Designing a nanobody against a DUF7662 domain-containing protein

The target was a bacterial DUF7662 domain-containing protein, possibly a single domain of it: MPGKYEPLELYLRAVSDKKNEITLSFTDVERIIGAKLPASAMAHQAWWGNQRDTRNRPQAHAWLSAGFRVDMVNQNGANASVRFIRRTKDSLQNP

The starting binder was a nanobody (VHH): DVQLQASGGGSVQAGGSLRLSCVASQNIKNFLVMGWYRQVPGSQRERVALISEDDSSEAGSVEGRFTISRDNAKNSIYLQMNNLKPEDSAVYYCRAINGRDYWGQGTQVTVSS

The predicted pose of the binder on its target:
């Protein structure tokens, strides 16, 4: 069964390899996944962390598996957004 | 309530080309991601190529031989497959996602030596 965040992984994999970054509003992320973001995503920057151990963090598994990492998070109301940047081979090996 | 109709499969000699088509029953601007997958009996479906709603096309890089494209006016995506090899033989499925996950019925590609 596909996980809640698989659509985000697939969306990011579909981003042109000529683009090294993409910024999505939280509303865009919710549209992509077909569900609301949890309260932790709204309140805690740690929810967006890039730790490689993603056993209990399916959202992070999605963007890391797609070859991205979170670079910036804005959790401020109407401007809430997240910026993903494409990982290099060196960044994939380094935490 | 989305239907995806894949076509364009068939038999071809190694080195040949095929173009697969997938027609959706809705405006494909409604899907955030569409793509092609393939499956041989006994294996899991393999992702071949994805394309996003903003027309950012990621060529499914089967050694650079396959290219995905989109035609919004025809509600279709395509897979251009060049320099086909016997190991490309599989059933090819199109997929579309808009919060829900939709699959087509597949089209058979057979590449002979």

The site was largely helical, with a nonpolar patch formed by target Pro7, Leu10, Tyr11, Ala14 and Ile32. Around it lay the target's charged Glu6, Arg13 and Arg31, and a loop carrying Val15, Ser16, Asp17 and Lys19. Residues are numbered sequentially along each chain, not by an antibody scheme. All structures and binding effects here are model predictions, and experiments might show otherwise. Each trial made substitutions in the best design so far, called the baseline, and was compared with it.

The first trial made the substitution Asp101→Val in the binder's CDR3, where the aspartate had only grazed target Pro2. The variant was a far poorer predicted binder and was dropped. It could not be placed reliably on the target. So faint a contact does not explain the loss, though the aspartate may have helped to shape its own loop.

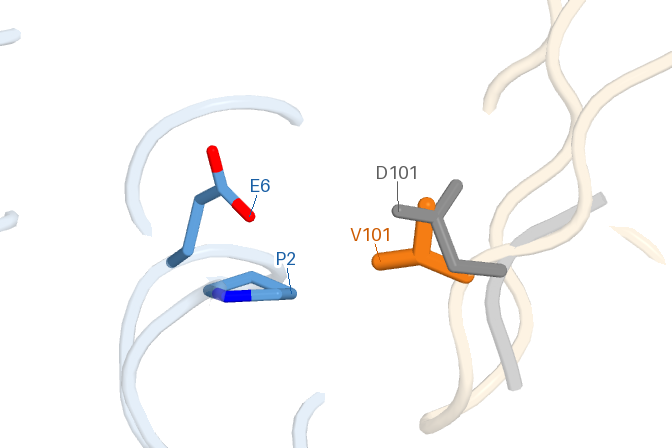
Asp101→Val is shown with the old side chain in gray, the new one in orange, and target Pro2 and Glu6 in blue. These views use one predicted model apiece and draw its polar contacts as dashes; some don't hold up in repeat predictions, and the text doesn't count them.

Next came Leu50→Glu in CDR2, replacing a leucine that rested against target Leu10, Arg13 and Ala14. This was computed to be strongly unfavorable, and Leu50 stayed. No dependable binding arrangement emerged. Although glutamate can pair with arginine, the cost of burying a charge against this mostly nonpolar surface probably outweighed any attraction.

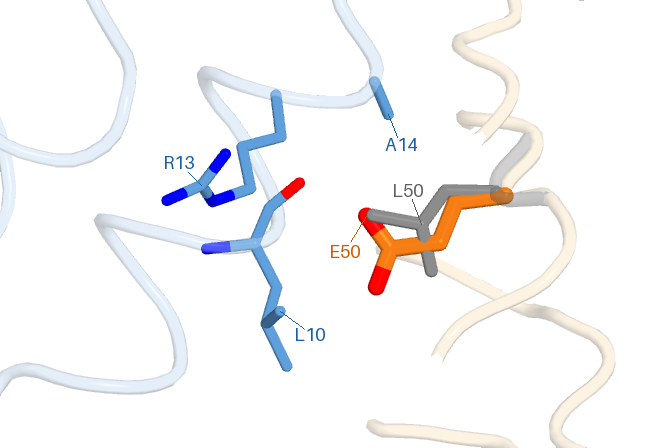
Leu50→Glu is shown with target Leu10, Arg13 and Ala14, the variant superimposed on the earlier design.

Arg95→Leu and Ile97→Trp were tried together in CDR3. The arginine had formed a salt bridge with target Glu6, while the isoleucine lightly brushed target Pro7 and Leu10. The result was a much poorer predicted binder, and neither substitution was kept. Its position on the target was uncertain. Leucine cannot replace a charge pair, and tryptophan may have been too bulky, but the trial did not separate these effects.

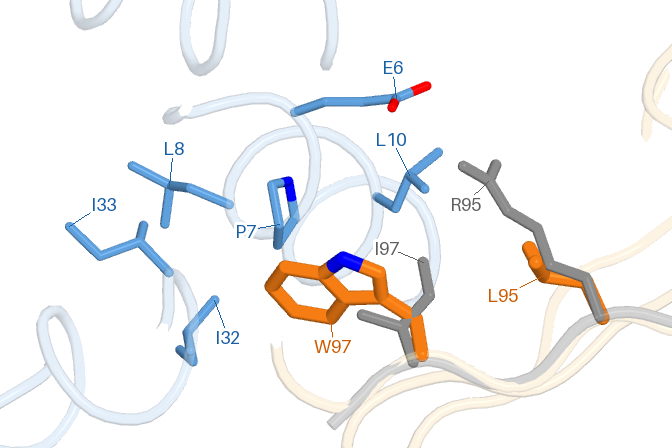
Arg95→Leu and Ile97→Trp, superimposed on the earlier design, are shown with target Glu6, Pro7, Leu8, Leu10, Ile32 and Ile33.

Another pair followed, Val33→Met in CDR1 and Ile97→Met in CDR3. The valine had lain against target Leu10 and Tyr11, and the isoleucine at the edge of target Pro7 and Leu10. The pair was computed to be unfavorable and was discarded. No trustworthy complex was obtained. Methionine is nonpolar too, but it is longer and more flexible, so one or both positions may have been better served by a compact, branched side chain.

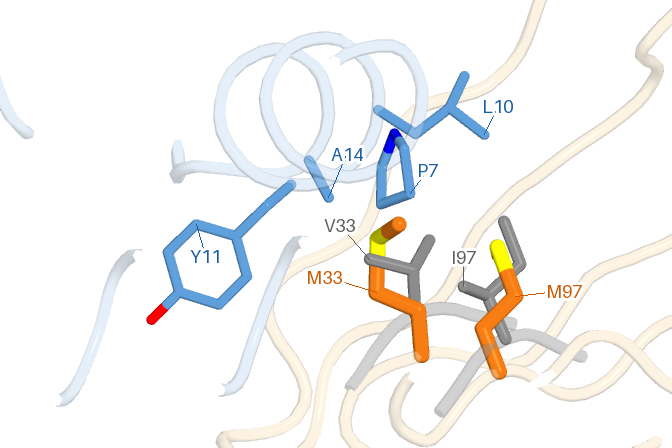
Val33→Met and Ile97→Met are shown with target Pro7, Leu10, Tyr11 and Ala14.

Ile51→Thr in CDR2 was then combined with Arg95→Lys in CDR3. The isoleucine had made only glancing contact with target Ala14, and the arginine was the partner of target Glu6. This variant was a poorer predicted binder, so the starting design remained the baseline. Its contacts could not be established. Lysine keeps the positive charge but lacks arginine's reach and its ability to offer paired hydrogen bonds to a carboxylate. That may have mattered, or the polar threonine may have unsettled CDR2.

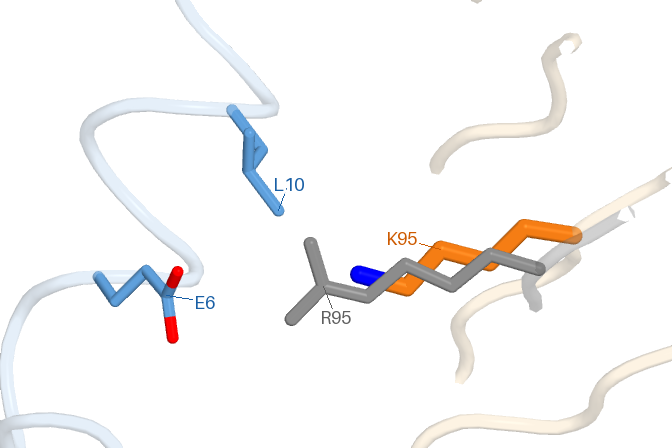
Arg95→Lys is shown with target Glu6 and Leu10.

Glu58→Arg reversed a charge in CDR2, where the glutamate had touched target Ser16 and sat close to the negatively charged target Asp17. The substitution was computed to be favorable, and the variant became the baseline. Arg58 formed a salt bridge with Asp17, hydrogen-bonded to the backbone of target Arg13, Ala14 and Val15, and lay against Ala14. Binder Val33 and Ser52 also gained contact with Ala14, although Val33 lost target Leu10. Removing the repulsion between two acids probably helped, and the new polar contacts may have added to the gain.

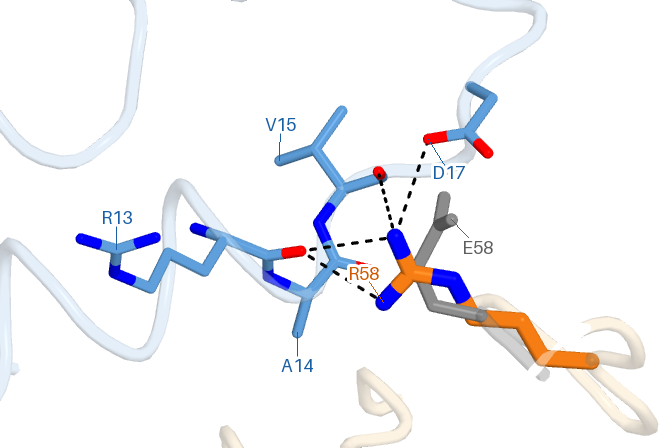
Glu58→Arg is shown with target Arg13, Ala14, Val15 and Asp17, the earlier binder superimposed on the variant.

On this baseline, Asp55→His replaced a CDR2 aspartate that only skimmed target Ala14 and Ser16. It gave a poorer predicted binder and was not retained. The histidine found no lasting partner. Binder Arg58 lost its hydrogen bond to the backbone of target Arg13, and both Arg58 and binder Val33 came away from target Ala14. In this setting, the ring seems to have disturbed its neighbors without contributing anything itself.

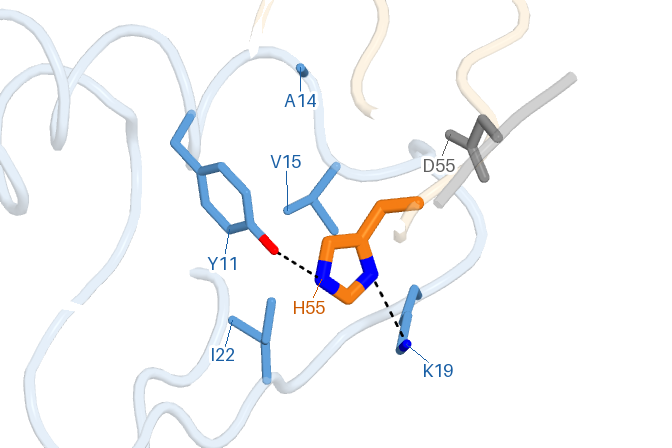
Asp55→His is shown with target Tyr11, Ala14, Val15, Lys19 and Ile22, the earlier binder superimposed on the variant.

In CDR1, Leu32→Glu changed a leucine that leaned on target Tyr11, Arg31 and Ile32. Predicted binding was essentially unchanged, and the baseline stood. The glutamate touched the same residues and added a salt bridge with Arg31, while binder Val33 lost contact with target Ala14. A new salt bridge need not bring a net gain, and here it may only have repaid the cost of taking water away from the charged groups.

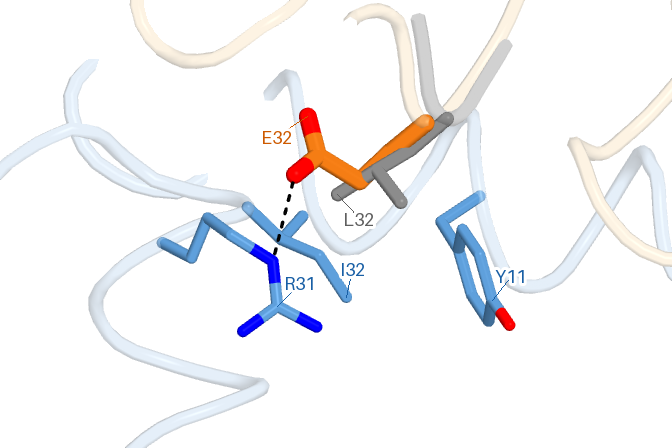
Leu32→Glu is shown with target Tyr11, Arg31 and Ile32.

Leu32→Ala cut the same leucine, with its contacts to target Tyr11, Arg31 and Ile32, back to a methyl group. This variant was a better predicted binder and was carried forward. Ala32 itself touched only Tyr11, but binder Glu53 now lay against that tyrosine, binder Asp54 hydrogen-bonded to it, and binder Val33 shifted from target Ala14 back to Leu10. In CDR3, Ile97 lost its contact with Leu10, and Asp101 moved away from the like charge of target Glu6. The smaller side chain probably let CDR2 settle around Tyr11, which neither leucine nor the similarly sized glutamate had allowed.

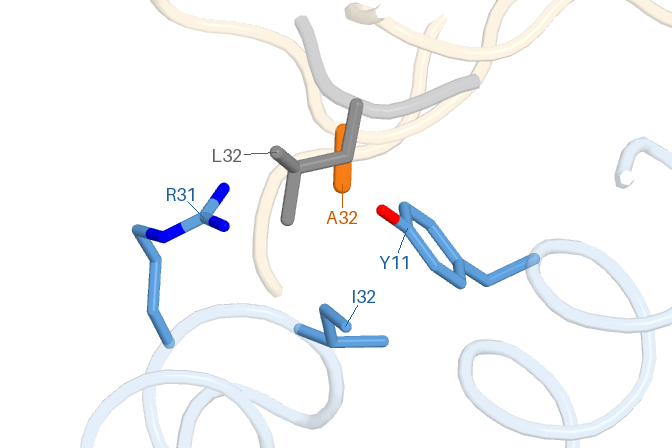
Leu32→Ala is shown with target Tyr11, Arg31 and Ile32.

Asp55→His was tried again, now with Ala32 in the binder. The aspartate still made only marginal contact with target Ala14 and Ser16. The substitution was computed to be unfavorable and was set aside. Again the histidine had no stable contact. Binder Ala32 gained target Ile32, but hydrogen bonds were lost from binder Asp54 to target Tyr11 and from binder Arg58 to the backbone of target Arg13 and Ala14. The repeated disturbance suggests that His55 fitted badly with the loop arrangement around Arg58.

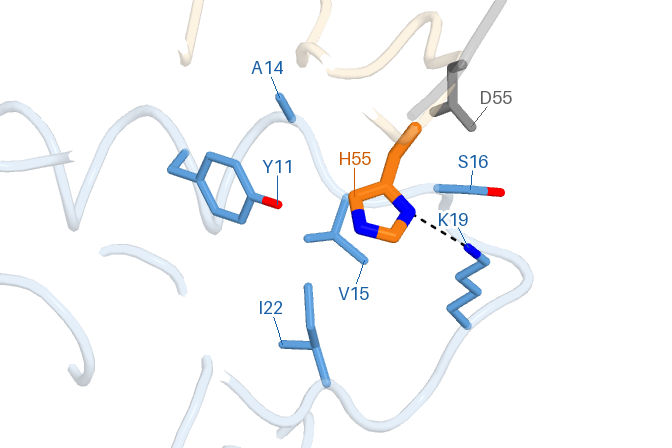
Asp55→His is shown with target Tyr11, Ala14, Val15, Ser16, Lys19 and Ile22.

The next trial joined Ser52→Met in CDR2 with Arg95→Ile in CDR3. The serine had lain just within reach of target Tyr11 and Ala14, and the arginine still paired with target Glu6. A far poorer predicted binder resulted, and both substitutions were rejected. The variant had no well-defined placement. Methionine may have crowded the target helix, and isoleucine could not keep the salt bridge. Every replacement of Arg95 had now accompanied a loss, although always alongside a second substitution.

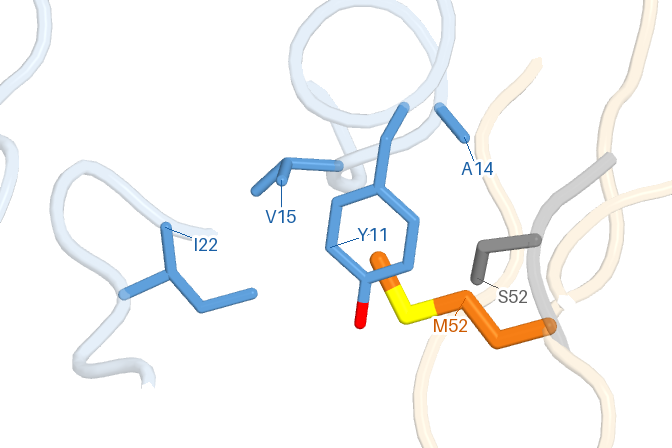
Ser52→Met is shown with target Tyr11, Ala14, Val15 and Ile22.

Glu53→Asp and Arg58→Tyr were made together in CDR2. The glutamate had touched target Tyr11 and paired with target Arg31. The arginine had held target Asp17 and the backbone from Arg13 to Val15, while resting on Ala14. Together they were computed to be favorable and entered the baseline. Asp53 kept the salt bridge and hydrogen-bonded to Tyr11, whereas Tyr58 made no persistent contact. Binder Ser52 gained contact with Tyr11 and binder Asp55 with target Val15, while binder Ala32 traded Tyr11 for target Ile32 and binder Leu50 lost target Leu10. The shorter acid may have drawn CDR2 into a closer fit, and the neutral tyrosine would not have restored the repulsion with Asp17. Neither substitution can be credited alone.

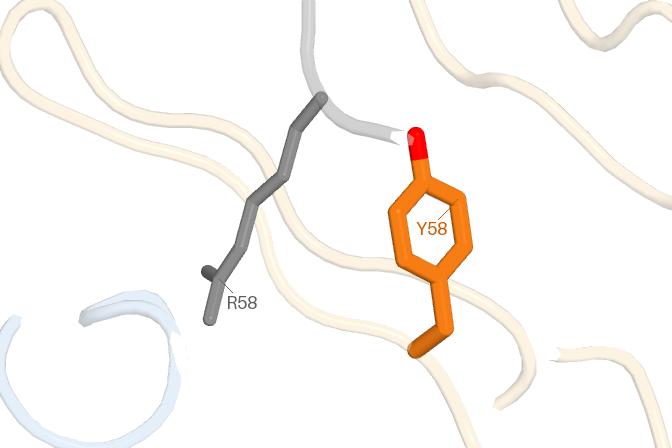
Arg58→Tyr is shown with the earlier binder superimposed on the variant and no target residue near enough to draw.

Ser52→Ala and Asp55→His followed in the same loop. The serine now rested on target Tyr11. The aspartate lay against target Val15, Ser16 and Lys19, with a hydrogen bond to the Ser16 backbone and a salt bridge to Lys19. The variant was a better predicted binder and took over as the baseline. Ala52 stayed on Tyr11, and His55 nestled among target Tyr11, Ala14, Val15 and Ile22. Binder Asp53 added packing against Tyr11, and binder Ser57 made a backbone-to-backbone hydrogen bond with Ala14, though binder Asp54 lost its bond to Tyr11. With Asp53 present and Arg58 gone, the histidine could perhaps reach a nonpolar surface it had missed before, but Ala52 may also have contributed. A substitution rejected in one background can thus be worth retesting in another.

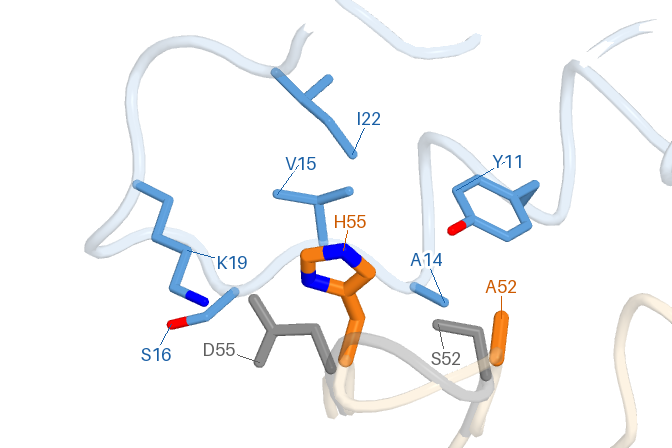
Ser52→Ala and Asp55→His are shown with target Tyr11, Ala14, Val15, Ser16, Lys19 and Ile22.

Ile97→Val shortened a CDR3 side chain that by now sat against target Pro7 and Leu10. It was computed to be roughly neutral, and the isoleucine was kept. Valine still touched Pro7 but no longer reached Leu10, which suggests that this particular contact with Leu10 was worth little.

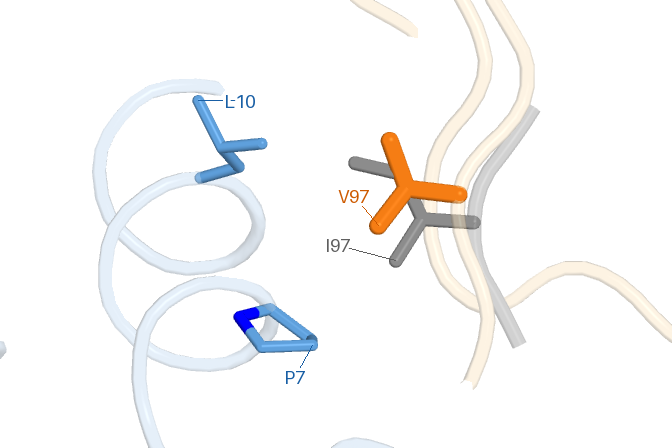
Ile97→Val is shown with target Pro7 and Leu10.

His55→Val replaced the CDR2 ring that lay among target Tyr11, Ala14, Val15 and Ile22. This made a poorer predicted binder, so His55 remained. Valine held on to Ala14 and Val15 but lost Tyr11 and Ile22. Nonpolar character alone was apparently not enough, and the longer, flat histidine probably spanned this surface better. As a single substitution, it supported a role for His55 in this background.

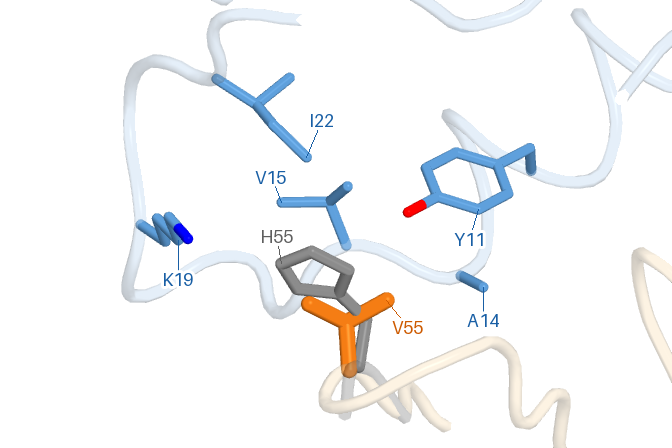
His55→Val is shown with target Tyr11, Ala14, Val15, Lys19 and Ile22.

Ile28→Val altered a CDR1 residue with no regular contact with the target. The variant was a comparable predicted binder and was not adopted. Valine made no such contact either, and the loop presumably tolerated being one carbon lighter.

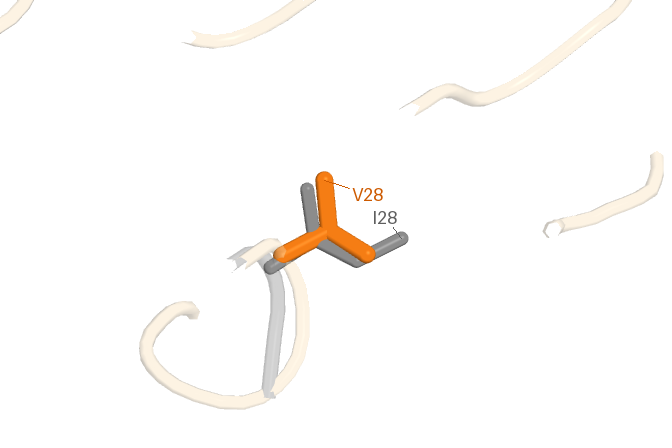
Ile28→Val is shown with no target residue near enough to draw.

Nearby in CDR1, Asn30→Ser replaced an asparagine that also lacked a stable partner on the target. The computed effect was negligible, and the baseline kept Asn30. The serine likewise stayed clear of the target. Binder His55 picked up a contact with target Lys19, without evident benefit.

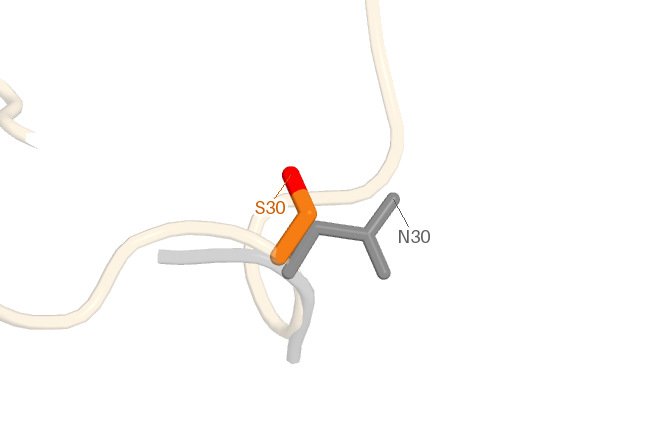
Asn30→Ser is shown with no target residue in drawing range.

Ile97→Val was then paired with Arg100→Pro in CDR3. The isoleucine touched target Pro7 and Leu10, while the arginine had no consistent contact. The pair was computed to be about neutral and was not carried forward. Val97 again touched only Pro7, and Pro100 did not engage the target. Since valine alone had been neutral, the loop seems to have accepted both the loss of a charge and the stiffness of proline.

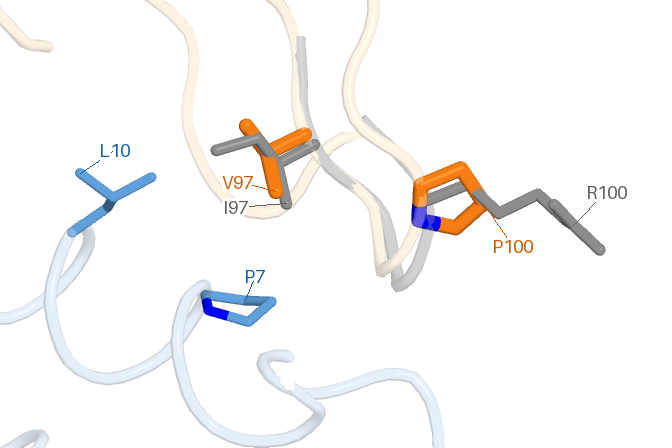
Ile97→Val and Arg100→Pro are shown with target Pro7 and Leu10.

Lys29→Leu exchanged a charged CDR1 residue, which had no lasting hold on the target, for a nonpolar one. Predicted binding stayed much the same, and the baseline was unchanged. The leucine found no partner either, so its nonpolar surface probably had nothing to be buried against.

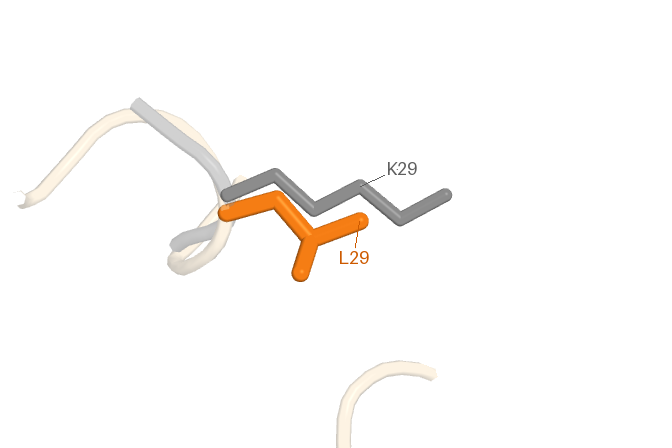
Lys29→Leu is shown with no target residue close enough to appear.

The best design overall carried Leu32→Ala, Ser52→Ala, Glu53→Asp, Asp55→His and Glu58→Tyr, the last by way of arginine. It was a far better predicted binder than the starting nanobody, and its interface was modelled with confidence.

Its sequence was: DVQLQASGGGSVQAGGSLRLSCVASQNIKNFAVMGWYRQVPGSQRERVALIADDHSSYAGSVEGRFTISRDNAKNSIYLQMNNLKPEDSAVYYCRAINGRDYWGQGTQVTVSS

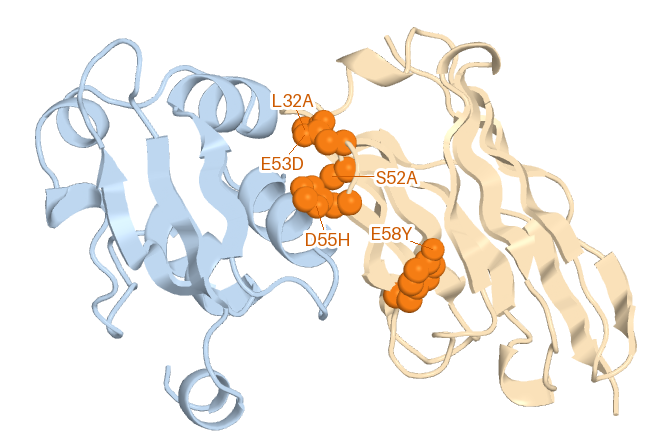
The final complex is shown with the target in pale blue, the binder in pale orange, and the side chains that differ from the start as orange spheres.

Against this target, the predictions favored an interface carried mainly by CDR2 and built around target Tyr11 and Ala14. That meant a nonpolar Leu50 against target Arg13 and Ala14, a small Ala52 on Tyr11, and a short acid, Asp53, reaching both Tyr11 and target Arg31, although positions 52 and 53 were never changed alone. The ring of binder His55 spanned target Tyr11, Ala14, Val15 and Ile22, but only once its neighbors had changed. The backbone of binder Ser56 and Ser57 hydrogen-bonded to that of Ala14. In CDR1, the favored design had a small residue at 32 and a compact valine at 33, on target Leu10 and Tyr11. In CDR3, it kept Arg95 opposite target Glu6, with either isoleucine or valine serving at 97 against target Pro7.

The predictions argued against an acid at binder position 50 or at 58 near target Asp17, and against valine at 55 or 101. Less certainly, because the evidence came from paired substitutions, they disfavored replacing Arg95 or putting longer side chains at 33, 52 and 97. The substitutions tried at binder positions 28, 29, 30 and 100, which made no steady contact with the target, offered no predicted gain.